Biochemist: The target is ribosome maturation factor RimM.

Target sequence: MTNRVLLDDLLLVGQITLPHGVRGQLKLHTITSRPEHLQRVKTVFIGEGLTPYSLRRAAVHKGAVMIVTLAGVDTREGAEALRGQEVYMRQSDAAPLDEDEYFLHDLPGLNVQTTAGTVVGVVKEVIETGANEVLVVTRPEGGEVLIPMIKDIVKQLDLAGGLVMIDPIPGLLD

Starting minibinder: SKFKDPEEYFRYLLEELSEKVKSQAKRILGEEAYDKMVEMVLDNFLEEVKERGSLDIDKREFLKIYLGVLVDFIIAKLNQ

Structural biologist: All the structures and binding outcomes here are computed predictions; none is a measurement.

Biochemist: The first step pairs I28V with L70F. What happens?

Structural biologist: Binder Ile28, in helix 2, rests on RimM's Gly171 and Leu172, while Leu70, in helix 4, has no lasting target contact. Predicted binding is essentially unchanged, so the starting design remains the template, the best so far and the basis for the next mutations. The pose shifts and Val28 also reaches RimM's Ile169, but Phe70 finds no steady partner.

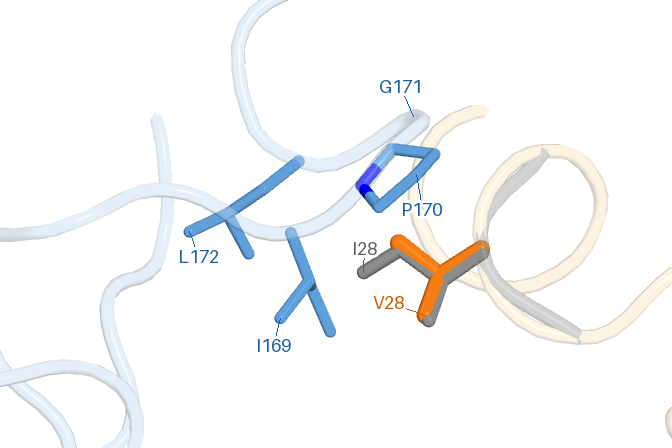
I28V beside RimM's Ile169 to Leu172, with the old side chain gray, the new one orange and target residues blue. Here and below, any dashes link polar atoms that lie close in one sampled model; the discussion ignores those that don't recur across predictions.

Biochemist: And I28V alone, at that same loop?

Structural biologist: Again predicted binding is about the same, and the template stays. Val28 keeps both RimM partners, Gly171 and Leu172, so isoleucine's extra carbon seems dispensable.

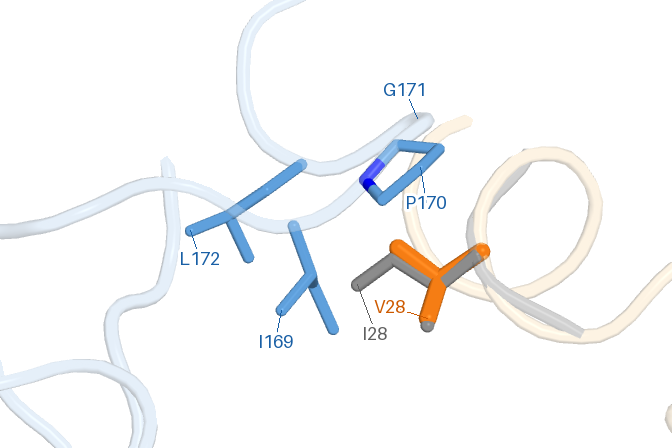
I28V alone, with RimM's Ile169, Pro170, Gly171 and Leu172.

Biochemist: What about V21I with L63F?

Structural biologist: Binder Val21 touches RimM's Leu146, and binder Leu63 its Ile127. The pair leaves predicted binding practically unchanged and is not kept. Both larger residues retain their partners, while binder Leu67 loses RimM's Leu146. These hydrophobic strand residues apparently tolerate added bulk without rewarding it.

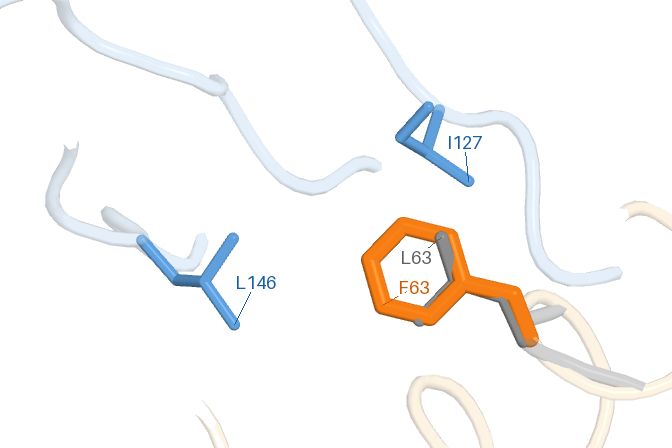
L63F with RimM's Ile127 and Leu146.

Biochemist: How do V71I and I74A fare?

Structural biologist: Binder Val71 sits against RimM's Asn132 and Pro148, and Ile74 grazes the target's Pro148, Ile150 and Ile169. Predicted binding is greatly reduced. In a shifted pose, Ile71 adds RimM's Val134 and Ala74 falls out of contact. Crowding at 71 or lost support at 74 could be responsible.

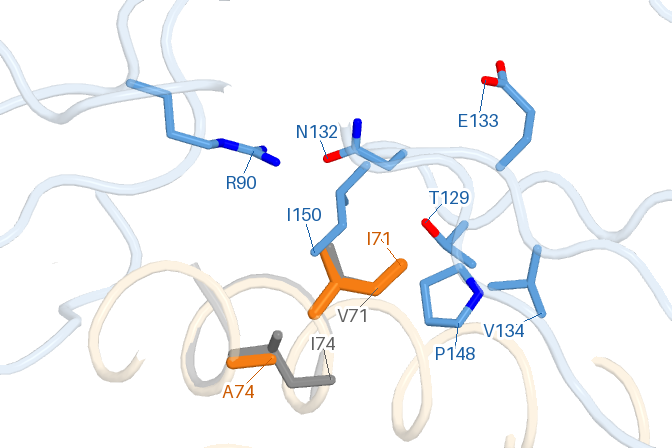
V71I and I74A among RimM residues including Asn132, Val134, Pro148 and Ile150.

Biochemist: What of K64Y with V71L?

Structural biologist: Binder Lys64 brushes RimM's Ile127, Glu128 and Thr129, and Val71 still lies on the target's Asn132 and Pro148. These mutations are expected to reduce affinity sharply. No reliable pose emerges, so the new contacts are unknown. Both steps that enlarge Val71 do badly, suggesting limited room, but each includes a second mutation.

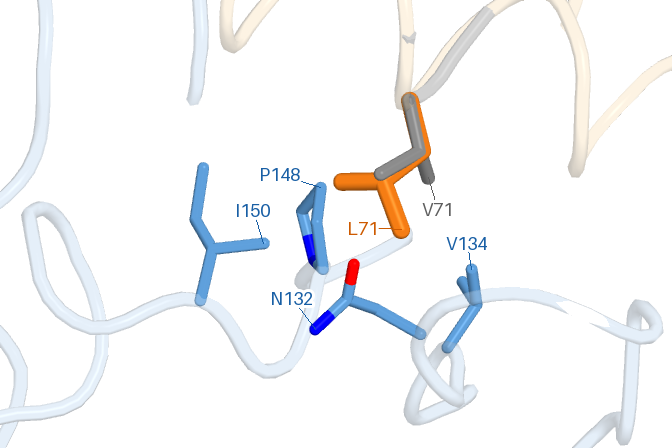
V71L laid onto the template's pose, with RimM's Asn132, Val134, Pro148 and Ile150.

Biochemist: What does L78K do?

Structural biologist: Binder Leu78 leans on RimM's Asp152 and Ile169. With lysine, predicted binding is reduced. Lys78 touches both, yet no salt bridge to the aspartate appears. It probably puts a poorly compensated charge against the nonpolar isoleucine.

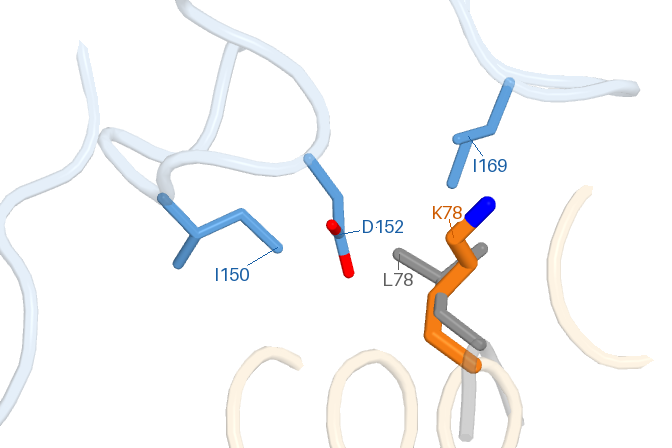
L78K with RimM's Ile150, Asp152 and Ile169.

Biochemist: And K20Y together with R60L?

Structural biologist: Binder Lys20 only skims RimM's Gly143, whereas Arg60 forms a salt bridge with the target's Glu125. This step is expected to reduce affinity. The binder shifts, Tyr20 settles on that glycine, and Leu60 has no steady partner. Losing the bridge is a plausible cause, though the tyrosine's effect is not isolated.

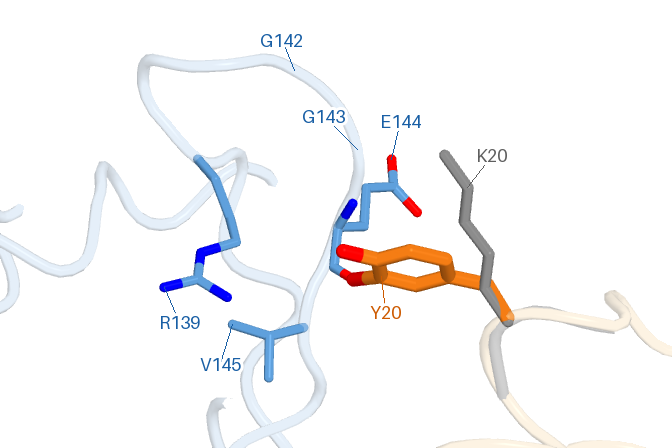
K20Y near RimM's Arg139 and Gly142 to Val145.

Biochemist: What about K20V by itself?

Structural biologist: It replaces that same lysine at the fringe of RimM's Gly143. Predicted binding is improved, and this becomes the template. Val20 just grazes RimM's Glu144, and binder Val71 loses the target's Pro148, so the contacts do not explain the gain.

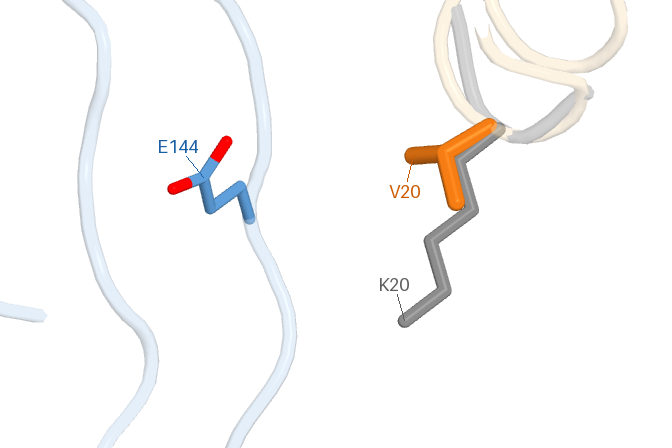
K20V beside RimM's Glu144.

Biochemist: How does the template respond to R60N and L78F?

Structural biologist: Binder Arg60 pairs with RimM's Glu125, and Leu78 meets the target's Asp152 and Ile169. Predicted binding is strongly reduced, so neither mutation is kept. Asn60 loses the bridge, and in the altered pose Phe78 lies on RimM's Ile169 and Pro170, while binder Val71 regains the target's Pro148. The bridge again seems to matter, although the ring at 78 may also fit poorly.

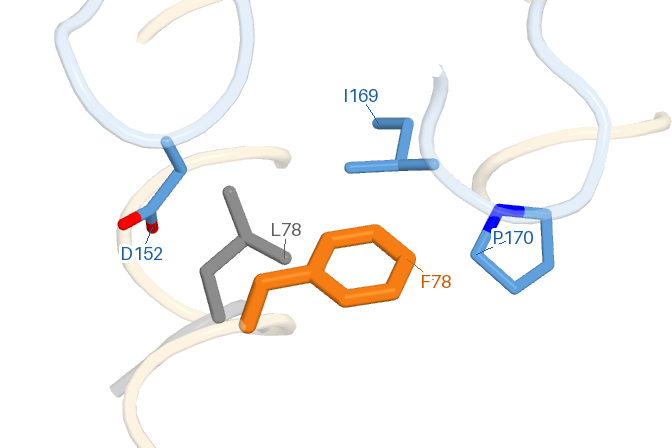
L78F with RimM's Asp152, Ile169 and Pro170.

Biochemist: What comes of V20W with R27K?

Structural biologist: Binder Val20 is barely within reach of RimM's Glu144. Binder Arg27 touches RimM's Gly171 and Asp174, hydrogen bonding to the glycine's backbone. Together the mutations are expected to enhance affinity, and both enter the template. Trp20 spreads across RimM's Glu144, Val145 and Leu146, while binder Lys27 keeps both partners but bonds to the aspartate's backbone instead.

The pose also moves: binder Gln24 gains RimM's Val145, and binder Met40 and Asn44 reach its Ser54. A broad indole covering the strand is a likely contributor, but the credit belongs to the pair.

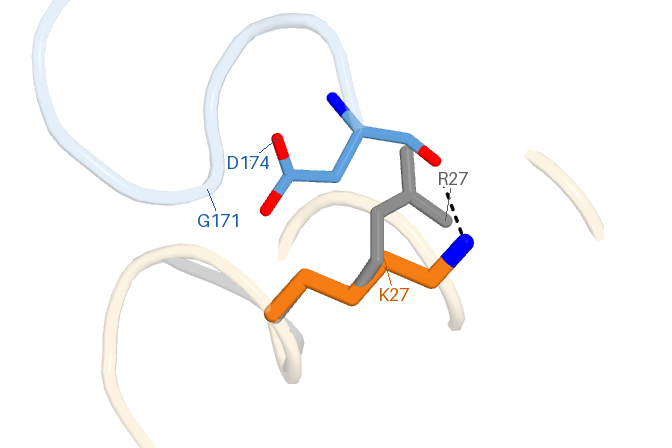
R27K with RimM's Gly171 and Asp174.

Biochemist: And M40F with E47D, in helix 3?

Structural biologist: Binder Met40 lies on RimM's Pro52, Tyr53 and Ser54, and Glu47 makes a salt bridge with the target's Arg56. Predicted binding is improved, giving a new template with both mutations. Phe40 now meets RimM's Val22, and Asp47 lightly touches the target's Arg76. Binder Asp72 and Ile75 lose RimM's Phe45 and Leu10, respectively. So many changed partners suggest that this part of the target sits differently against the binder, which leaves the source of the gain uncertain.

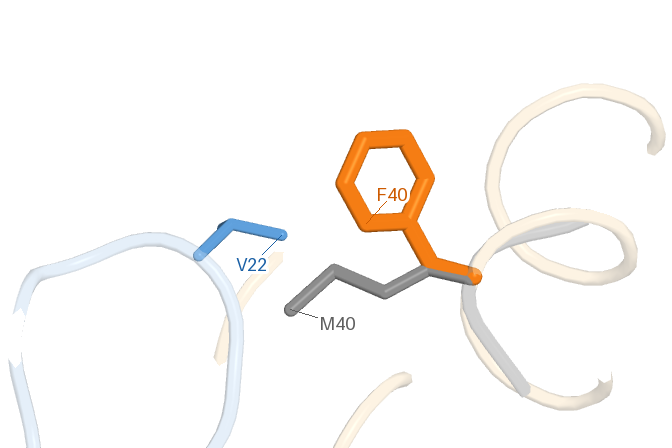
M40F beside RimM's Val22.

Biochemist: What does E61R do?

Structural biologist: Binder Glu61 forms a salt bridge with RimM's Lys62. Reversing the charge leaves predicted binding roughly unchanged, and the template stands. The pose shifts and Arg61 has no stable target contact. That bridge seems to contribute little, as is common for ion pairs exposed to water.

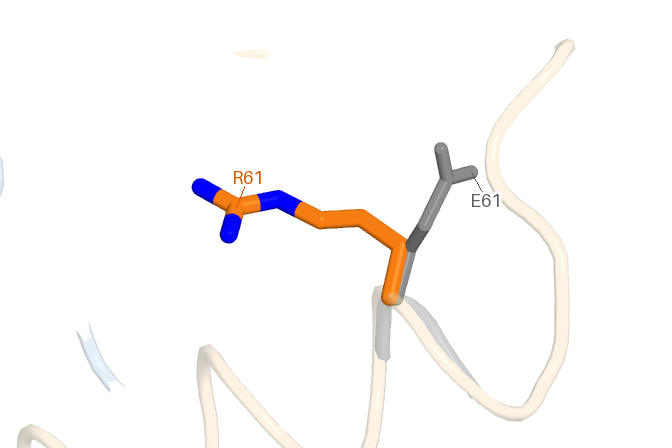
E61R, with no RimM residue near enough to be drawn.

Biochemist: And D72P?

Structural biologist: Binder Asp72 makes a salt bridge with RimM's Arg23. The mutation is expected to reduce affinity severely. Pro72 instead contacts RimM's Thr43, Phe45, Pro52 and Ala131, and binder Leu67 trades the target's Leu146 for Thr129. Besides removing the charge, proline lacks the backbone NH needed for helical hydrogen bonding, so it may distort helix 4.

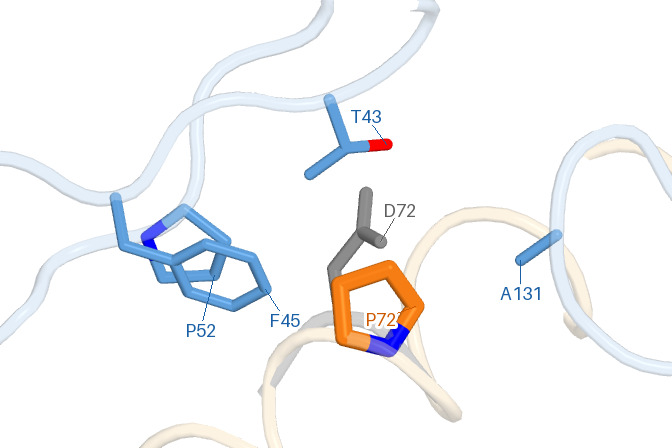
D72P with RimM's Thr43, Phe45, Pro52 and Ala131.

Biochemist: What happens with W20E and E51K?

Structural biologist: Binder Trp20 covers RimM's Glu144 to Leu146, and Glu51 has a salt bridge to the target's own Lys27. Here predicted binding is reduced. Glu20 merely brushes RimM's Gly143 and Glu144, Lys51 has no steady partner, and binder Gln24 loses the target's Val145. Uncovering the strand, placing two glutamates close together and breaking the bridge could each contribute.

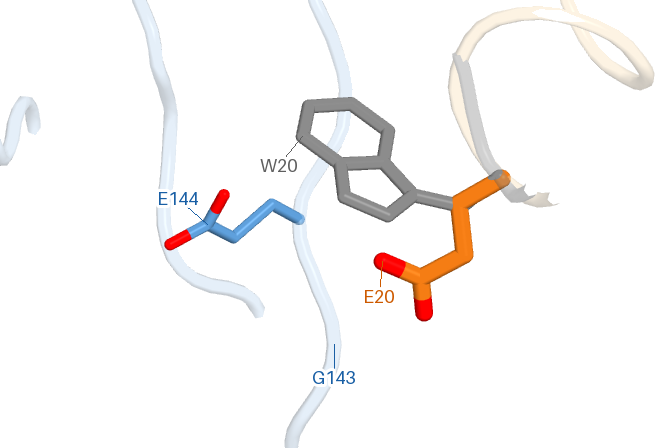
W20E near RimM's Gly143 and Glu144.

Biochemist: How about Q24I with I75N?

Structural biologist: Binder Gln24 rests on RimM's Val145 and Leu146 and hydrogen bonds to the target backbone at Leu146 and Leu172. Binder Ile75 touches RimM's Arg23 and Ile150. Predicted binding is greatly reduced. Ile24 makes only glancing contacts, and its side chain cannot form those bonds. Asn75 keeps RimM's Ile150 and hydrogen bonds to its Asn132. Although helix 4 gains some contacts, binder Leu67, Val71 and Leu78 lose RimM's Leu146, Pro148 and Ile169, respectively. The pair probably removes a polar anchor and disturbs hydrophobic packing at once.

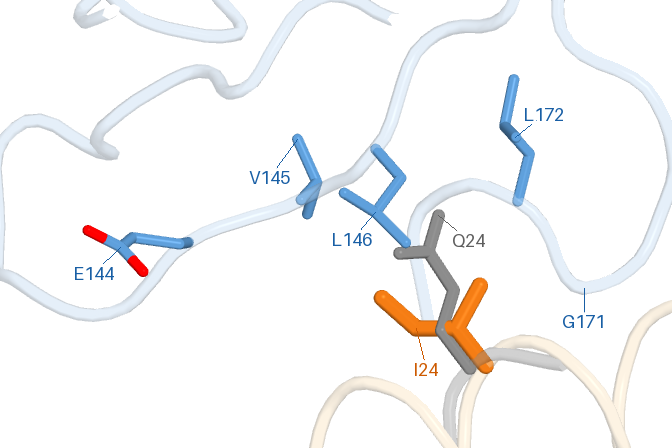
Q24I with RimM's Glu144 to Leu146, Gly171 and Leu172.

Biochemist: Which design is best overall?

Structural biologist: The template carrying K20W, R27K, M40F and E47D relative to the start. Its predicted binding is greatly improved, and its interface is modelled with confidence.

Final sequence: SKFKDPEEYFRYLLEELSEWVKSQAKKILGEEAYDKMVEFVLDNFLDEVKERGSLDIDKREFLKIYLGVLVDFIIAKLNQ

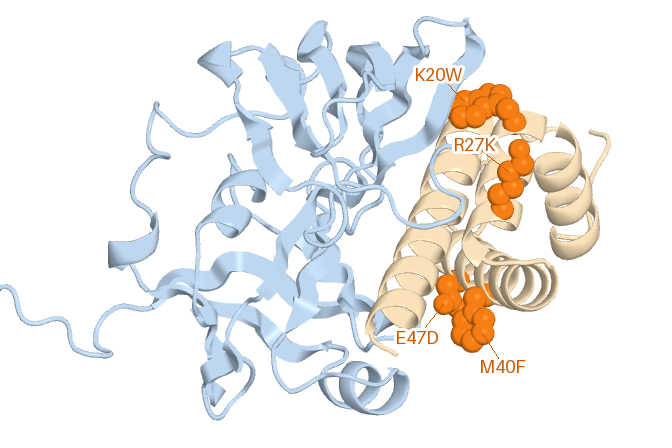
The final complex, with RimM pale blue, the binder pale orange and side chains that differ from the start as orange spheres.

Biochemist: So what does RimM want from a binder?

Structural biologist: The predictions favor a hydrophobic face on helix 4, with binder Leu63, Leu67, Val71, Ile75 and Leu78 covering RimM's Ile127, Val134, Leu146, Pro148, Ile150 and Ile169. On helix 2, they favor Gln24 bonding to the target backbone, aliphatic residues at 21 and 28, and Trp20 together with Lys27. On helix 3, they favor Phe40 paired with Asp47. Binder Arg60, Asp72 and Glu51 look worth keeping opposite RimM's Glu125, Arg23 and Lys27, whereas binder position 61 accepts either charge.

They argue against proline at binder position 72 and lysine at 78. With less certainty, because the mutations come in pairs, they also disfavor enlarging the binder's Val71, trimming Ile74, replacing Gln24 with a nonpolar residue, or putting an acid at 20 or a polar side chain at 75.